An aspartate sits just past two lysines in a loop of the target, a Holliday junction resolvase, placing a negative charge beside positive ones. The binder is a nanobody, numbered sequentially rather than by an antibody scheme. Every structure here is computed, and every statement about binding is drawn from those models, with nothing measured.

Target: MPIKTYHKGARAERELIHFLNARGFSCVRSASSGGYMYPVDVVAMKKDVILTFEIKSWAKKPKLDKSKMARFKEWSANAGAFPFLAWYNENRWRFLTLKQAEENQYEDENWMSLDNLISVFGV

Starting nanobody: EVQLVESGGGLVEAGGSLRLSCVASGLTSNRYMMAWFRQVPGQEREFVSHILWFDGSTYYADSVKGRFTISRDNAKNAMYLQMNELKPDDTAVYYCAAATKPYRPSKLLERADFWGQGTQVTVSS

Structure prediction before any mutation:
């Protein structure tokens, strides 16, 4: 029995990690399915820059709920990381900063491409 | 040439407030961050707060959380530090710094590309 939703999500996460690795980031992914202990899906590090990602591979534009946002924010702040909501849909990645999400700035023009993310945050 | 100029320092009684300013010239992109550090003579510079220019994200040292607020004015290319509930332990020379990458706070001292000359803040008991 195919579980297309699970395969799509895991594949998308692996593909993001491969893209970041190819651009010189070292990445760590959460091994668990979530919970408050692991509020971050991927941590990417390059030199002295740390990025954190919450990943959604949904067809509809995602929004972070308040409790998830709070845990993600706290974890990222403790690490000195820059947090992003990462949306994979229609074979492309889009990124919103956590601050933009907190300010409810989910309009299409606010989302960065992967190339834009690397241009701003790459080292 | 990039230049950072601090202002707003002075003498204030404990419990009082001050607002520091840092005006930057020559920074032309939104990839950088700006930060405040402080230094007591004979000690290393201590991180106080930073702001990422891209989206305005802020971070504070534990010792100043809830008392200090960092902000920016993109039109003036200026950063501010509102300091409330000042304590004698806040007495220091305050430095503005800028980095061209979003370095984590623990590395910003080593990686900052530009520094101002500092402004003295003295908090009397």
């Amino acid at each position: 029995m195919p579980i297309k939703t699970y395969h799509k999500g895991a594949r998308a996460e692996r593909e993001l990690i491969h893209f970041l690795n190819a651009r010189g980031f070292s990445c760590v992914r959460s091994a668990s399915s979530g919970g408050y202990m692991y509020p971050v899906d991927v941590v990417a590090m390059k030199k002295d820059v740390i990025l954190t990602f919450e990943i959604k591979s949904w067809a509809k534009k995602p929004k972070l709920d308040k409790s998830k946002m709070a845990r993600f924010k706290e974890w990222s702040a403790n690490a000195g990381a820059f947090p992003f909501l990462a949306w994979y849909n229609e074979n492309r990645w889009r990124f919103l900063t956590l601050k933009q999400a907190e300010e409810n700035q989910y309009e299409d023009e606010n989302w960065m491409s992967l190339d834009n993310l690397i241009s701003v945050f790459g080292v | 040439e990039v230049q950072l100029v601090e202002s707003g320092g002075g003498l204030v009684e404990a419990g009082g407030s001050l607002r520091l300013s840092c005006v930057a010239s020559g920074l032309t992109s939104n990839r950088y961050m700006m930060a405040w550090f402080r230094q007591v003579p004979g000690q290393e510079r201590e991180f106080v707060s930073h702001i990422l220019w891209f989206d305005g994200s802020t971070y504070y040292a534990d010792s100043v959380k809830g008392r200090f607020t960092i902000s920016r004015d993109n039109a003036k290319n200026a950063m501010y530090l509102q300091m409330n509930e000042l304590k004698p332990d806040d007495t220091a020379v305050y430095y503005c710094a800028a980095a061209t990458k979003p370095y984590r706070p623990s590395k910003l001292l080593e990686r900052a590309d530009f520094w101002g000359q500092g402004t003295q803040v003295t908090v009397s008991s």

The starting nanobody has no reliable predicted pose. Each candidate makes its swaps in the working design, meaning the best so far, and is compared with it.

The first candidate, F54M with P102A, comes out far ahead in the prediction. A pose emerges, with Met54 in CDR2 against the target's Met112 and Phe121. Ala102 in CDR3 touches the target's Phe82 and Phe121 and forms a backbone hydrogen bond with Val120. Methionine is flexible, and alanine restores the backbone NH that proline lacks, so either could help. Both enter the working design.

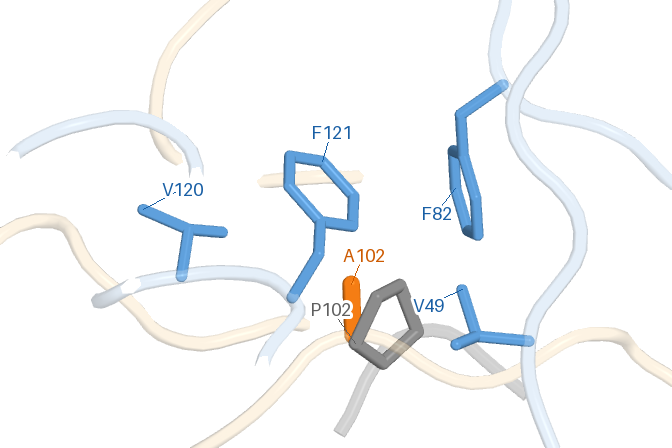
P102A near the target's Phe82, Val120 and Phe121, with the old side chain gray, the new one orange and target residues blue. The close-ups each come from a single predicted structure, whose polar contacts are dashed; the text goes by what most predictions agree on, which may be fewer bonds.

Y59I with Y103D gives a much poorer predicted binder. Tyr59 in CDR2 had only grazed the target's Ala77, while Tyr103 in CDR3 lay against its Asp48. Now no dependable pose remains. Placing an acid beside Asp48 may cause repulsion, though the isoleucine could also contribute.

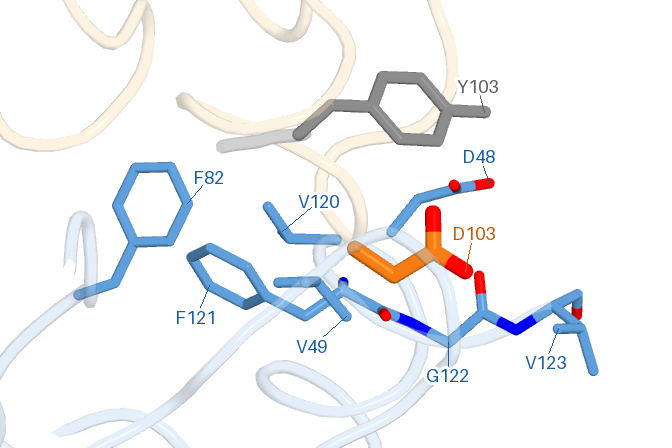
Y103D laid onto the earlier design's pose, near the target's Asp48, Phe82 and Phe121.

A102F leaves predicted binding about level. The ring keeps alanine's contacts and adds packing on the target's Val120, while its backbone also bonds to Gly122. However, the binder's Met33 leaves the target's Phe82, and its Lys101 leaves Val123. Gains and losses may cancel, and alanine stays.

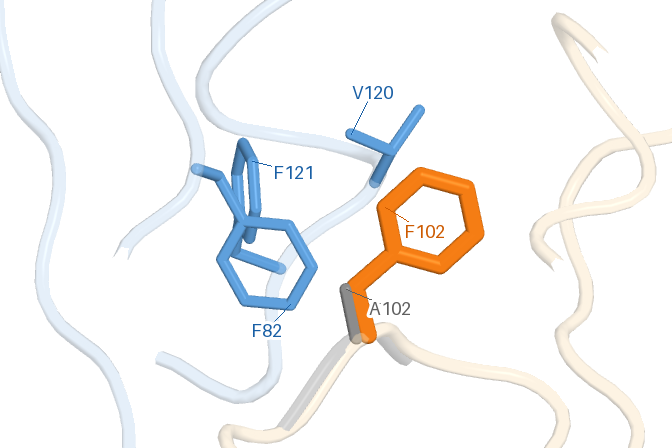
A102F with the target's Phe82, Val120 and Phe121.

K107R, in CDR3, is predicted to strengthen binding. Lysine simply rested on the target's Asp48, whereas arginine forms a salt bridge with it and also lies against Lys47. Its broad guanidinium group suits a carboxylate, apparently enough to outweigh the like charge nearby. The binder's Arg104 also gains contact with the target's Val49. Arg107 is carried forward.

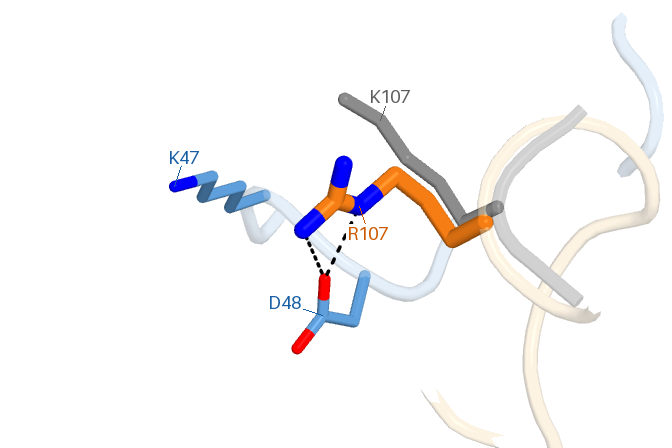
K107R beside the target's Lys47 and Asp48.

With Y103S, the candidate falls far behind in the prediction. Tyrosine lay against the target's Asp48 and Val123, but serine hardly reaches Asp48. The binder's Arg104 loses Val49 and Ile50, and its Pro105 loses Gly80, despite new contacts with the target's Gln100 and Ser119 elsewhere. The ring probably helps seat this whole stretch of CDR3.

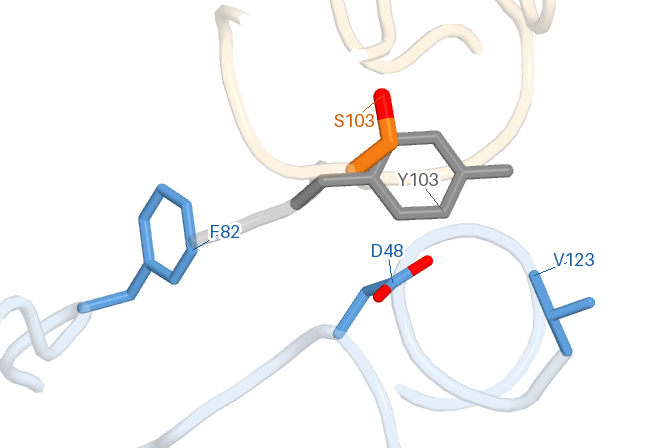
Y103S with the target's Asp48, Phe82 and Val123.

M33Q plus T100R makes a better predicted binder. The CDR1 swap gives up methionine's contact with the target's Phe82, and position 100 in CDR3 has no lasting contact before or after. Elsewhere, the binder's Trp53 gains Val120 and Met54 gains Phe84 and Val120, while Arg31 leaves Val120, and Leu52 and Met54 leave Phe121. The benefit seems indirect and cannot be assigned to either swap. Both join the working design.

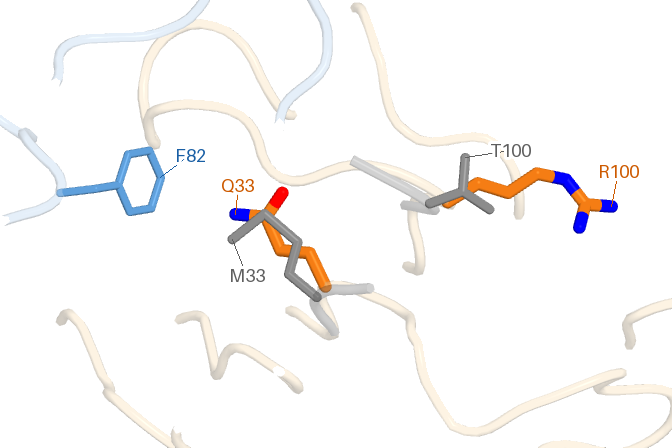
M33Q and T100R, shown with the target's Phe82.

Y103R is predicted to weaken binding greatly. Tyrosine was lying against the target's Asp48 and Gly122. Arginine forms a salt bridge with Asp48 and hydrogen-bonds to the backbone of Phe121 and Gly122, which looks attractive. Yet CDR2 rearranges, with Met54 trading the target's Met112 and Val120 for Phe121. The new polar bonds apparently cannot replace the fit of the ring.

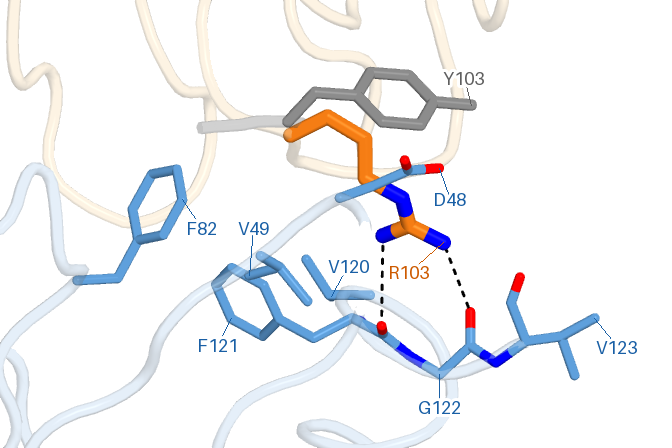
Y103R near the target's Asp48, Phe121 and Gly122.

Y59N with R104L makes little difference to the prediction. Asn59 loses tyrosine's hydrogen bond to the target's Ala77 backbone and only brushes Ala77 and Gly80. Leu104 retains arginine's backbone bond with Asp48 and its packing on Asp48 and Ile50, adding Val49 and Gly80. The binder's Met54 loses Met112. The swaps may be tolerated or may offset each other, and neither is kept.

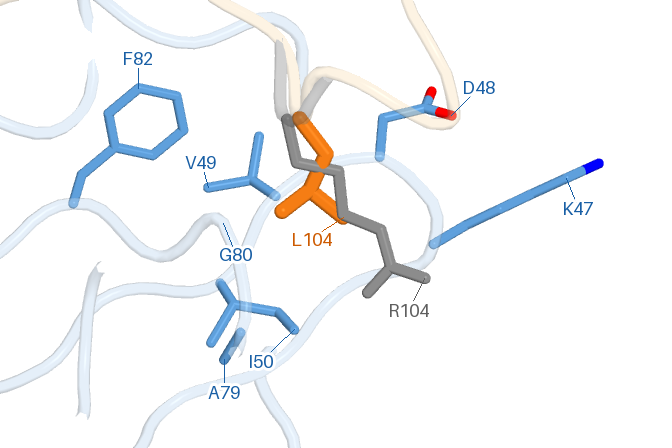
R104L with the target's Asp48, Val49, Ile50 and Gly80.

The D55L and Y103K candidate is a far poorer predicted binder. Asp55 in CDR2 hydrogen-bonded to the target's Thr97 and lay against Lys99. Leucine instead takes over Phe84, Met112 and Val120, as the binder's Met54 and Trp53 lose contacts there. Lys103 keeps Asp48 but loses Gly122. A second greasy residue may compete for methionine's patch, although losing the tyrosine could explain the drop alone.

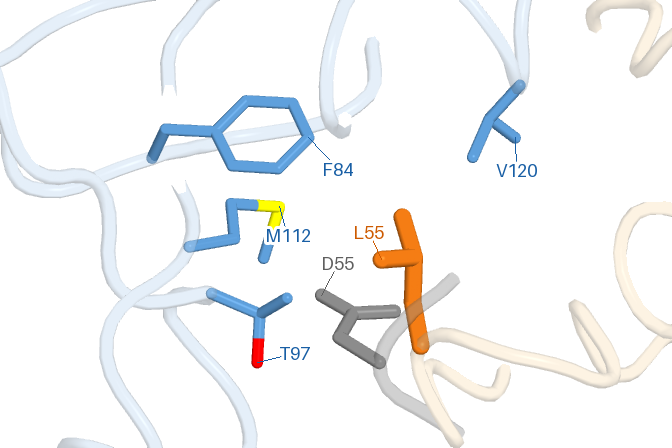
D55L with the target's Phe84, Thr97, Met112 and Val120, the old binder laid onto the new pose.

P105V, in CDR3, comes out behind in the prediction. Proline rested on the target's Gly80, while valine finds no consistent partner. CDR2 shifts too, with Met54 moving from the target's Met112 and Val120 to Phe121. Proline likely both shapes the loop and fits closely against a residue that has no side chain.

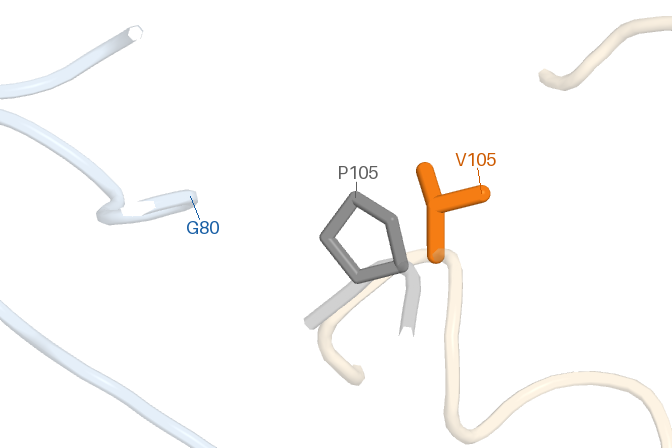
P105V beside the target's Gly80.

Predicted binding weakens sharply with K101R. This CDR3 lysine hydrogen-bonded to the target's Ser119 backbone and lay along Phe121 and Gly122, but arginine touches only Val123. The binder's Ala102 and Tyr103 both lose their hold on Gly122, and Pro105 leaves Gly80. The charge is unchanged, so the shape of the side chain is the likely issue.

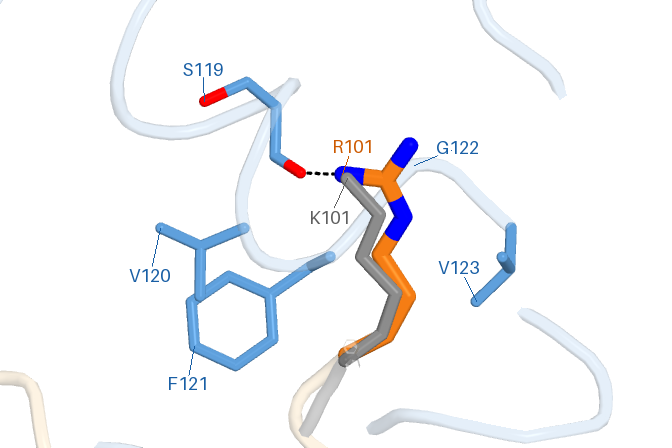
K101R along the target's Ser119 to Val123.

L52Y with R111H lands well behind in the prediction. Tyr52 in CDR2 touches the target's Phe82 just as leucine did. In CDR3, histidine still contacts Asp48 but offers a hydrogen bond where Arg111 made a salt bridge. Histidine is mostly neutral, so the lost charge pairing is a plausible cost, even with less positive charge near the target's Lys47. The bulkier Tyr52 may also matter.

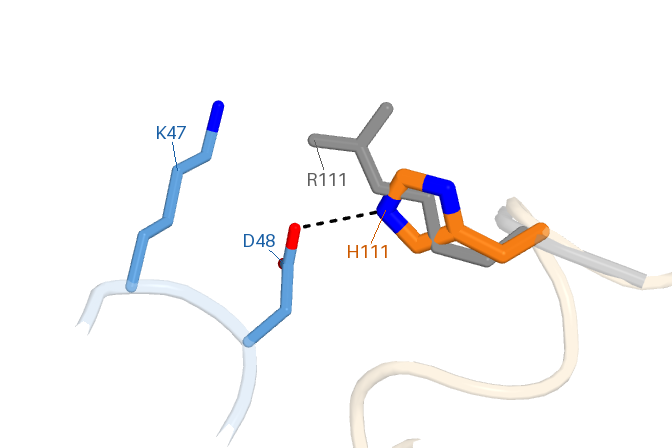
R111H beside the target's Lys47 and Asp48.

S57D with Y103N is predicted to weaken binding severely. Ser57 in CDR2 had touched the target's Lys99, and Tyr103 its Asp48 and Gly122, but the candidate has no trustworthy pose. Any attraction between the new aspartate and Lys99 fails to rescue it. Removing the ring is a likely cause, though it is not isolated here.

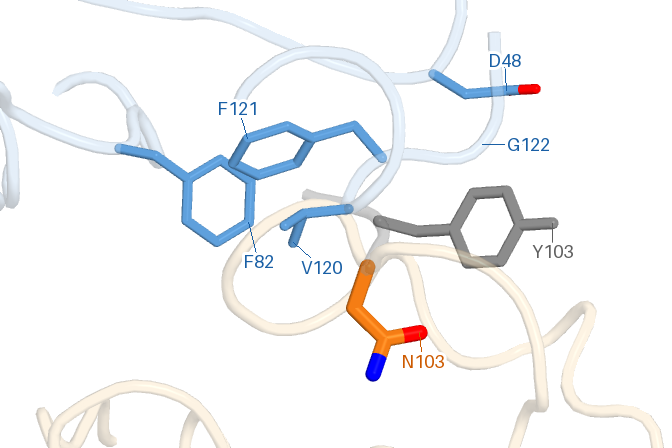
Y103N laid onto the earlier design's pose, near the target's Asp48, Phe82 and Gly122.

Pairing Y103F with P105T produces a much poorer predicted binder. Phe103 keeps the target's Asp48 but loses Gly122, and Thr105 fails to hold proline's contact with Gly80. The binder's Ala102 loses its bond to Gly122, Ser57 leaves Lys99, and Tyr59 stops packing on Ala77. The tyrosine hydroxyl may matter, but replacing this proline has already hurt on its own.

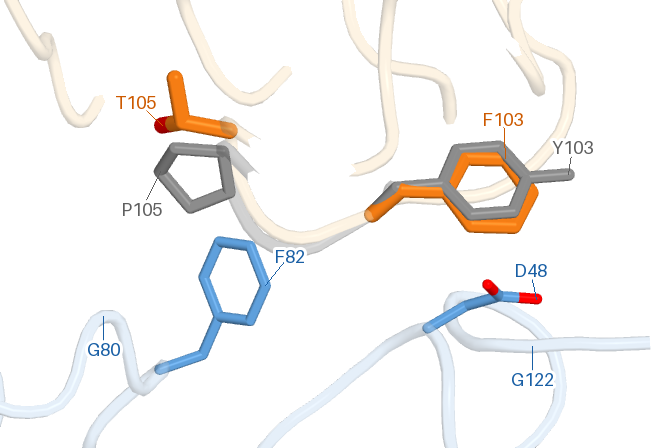
Y103F and P105T with the target's Asp48, Gly80, Phe82 and Gly122.

M54H with Y103K trails by a wide margin in the prediction. Met54 had nestled among the target's Phe84, Thr97, Met112 and Val120, and Tyr103 against Asp48 and Gly122. No reliable pose survives. A rigid, polar histidine seems ill suited to that largely hydrophobic patch, but its effect is mixed with that of losing the tyrosine.

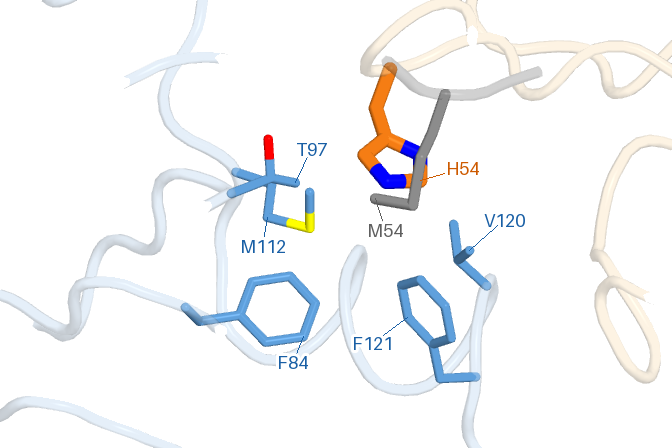
M54H among the target's Phe84, Thr97, Met112 and Val120.

For L52Y with Y103N, predicted binding is far weaker. Leu52 had met the target's Phe82, and Tyr103 its Asp48 and Gly122, but the model now cannot place the binder with confidence. Both candidates carrying Asn103 lose the pose, while Tyr52 kept one in another pairing, which casts more suspicion on the asparagine.

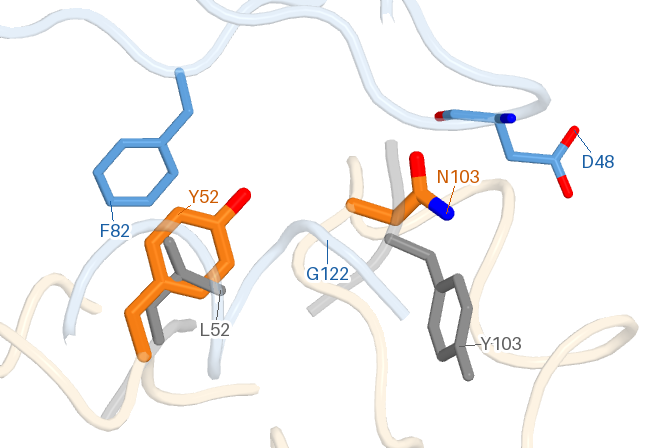
Y103N and L52Y with the target's Asp48, Phe82 and Gly122.

D55Q with Y59F comes out far behind in the prediction. Gln55 leaves the target's Thr97 and Lys99 for Gln100, giving up aspartate's hydrogen bond. Phe59 still touches the target's Ala77 but has no hydroxyl to bond with its backbone, and the binder's Met54 loses Phe84. The Ala77 bond disappeared earlier without a net cost, so position 55 is the likelier cause.

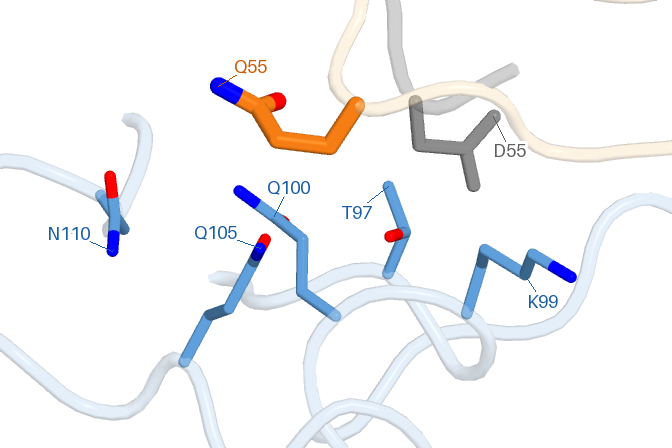
D55Q near the target's Thr97, Lys99 and Gln100.

D55I with S57F is a substantially poorer predicted binder. Ile55 touches the target's Thr97 without hydrogen-bonding, and Phe57 lies on Phe82 and Pro83, so neither position meets Lys99 any longer. The binder's Trp53 loses Val120, and Met54 loses Phe84 and Met112. Making this polar edge of CDR2 hydrophobic appears to pull its neighbors out of place.

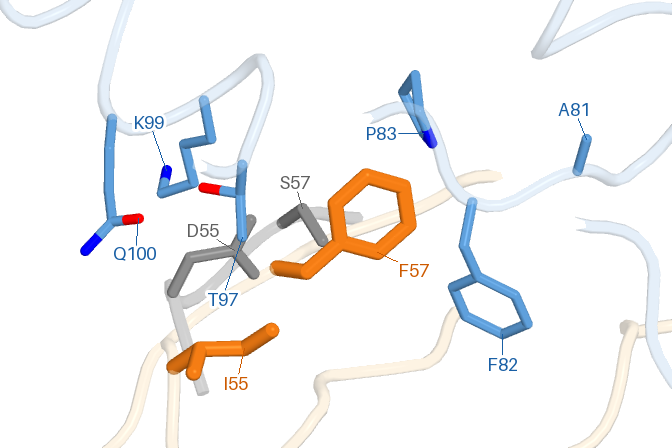
D55I and S57F with the target's Phe82, Pro83, Thr97 and Lys99.

The best design overall carries M33Q, F54M, T100R, P102A and K107R. It has a confidently modelled interface and is a far better predicted binder than the starting nanobody.

Final nanobody: EVQLVESGGGLVEAGGSLRLSCVASGLTSNRYQMAWFRQVPGQEREFVSHILWMDGSTYYADSVKGRFTISRDNAKNAMYLQMNELKPDDTAVYYCAAARKAYRPSRLLERADFWGQGTQVTVSS

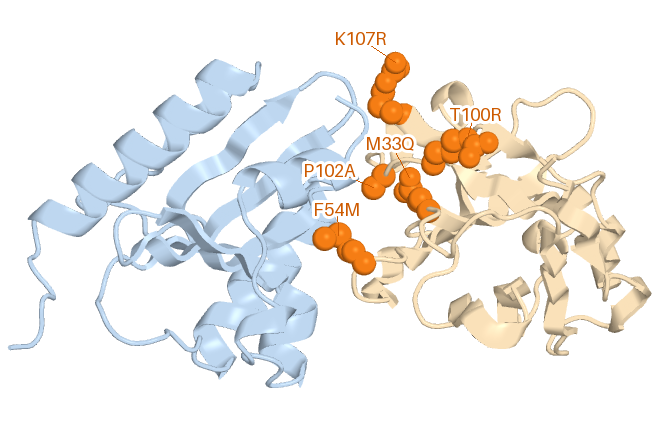
The final complex, with the target pale blue, the binder pale orange and side chains that differ from the start as orange spheres.

On this target, the predictions favor a CDR3 that makes backbone hydrogen bonds to Asp48, Val120 and Gly122 while presenting arginines at binder positions 107 and 111 to Asp48. They favor lysine at 101 to reach the target's Ser119 backbone, tyrosine at 103 against Asp48 and Gly122, and proline at 105 against Gly80. Position 102 accepts alanine or phenylalanine, both of which have a backbone NH, and position 104 may accept leucine as well as arginine.

In CDR2, the predictions favor hydrophobic packing with a polar edge. His50 and Leu52 meet the target's Phe82, Trp53 meets Val120, and a flexible methionine at 54 covers the patch around Phe84 and Met112. Beside them, Asp55 and Ser57 suit the target's Thr97 and Lys99, although their swaps were only tried in pairs.

The changes to avoid are those that unseat either loop. Every candidate replacing the binder's Tyr103 is a much poorer predicted binder, even when it gains a salt bridge. The models also disfavor arginine at 101, replacing Pro105 and, less certainly, removing the charge at 55 or 111.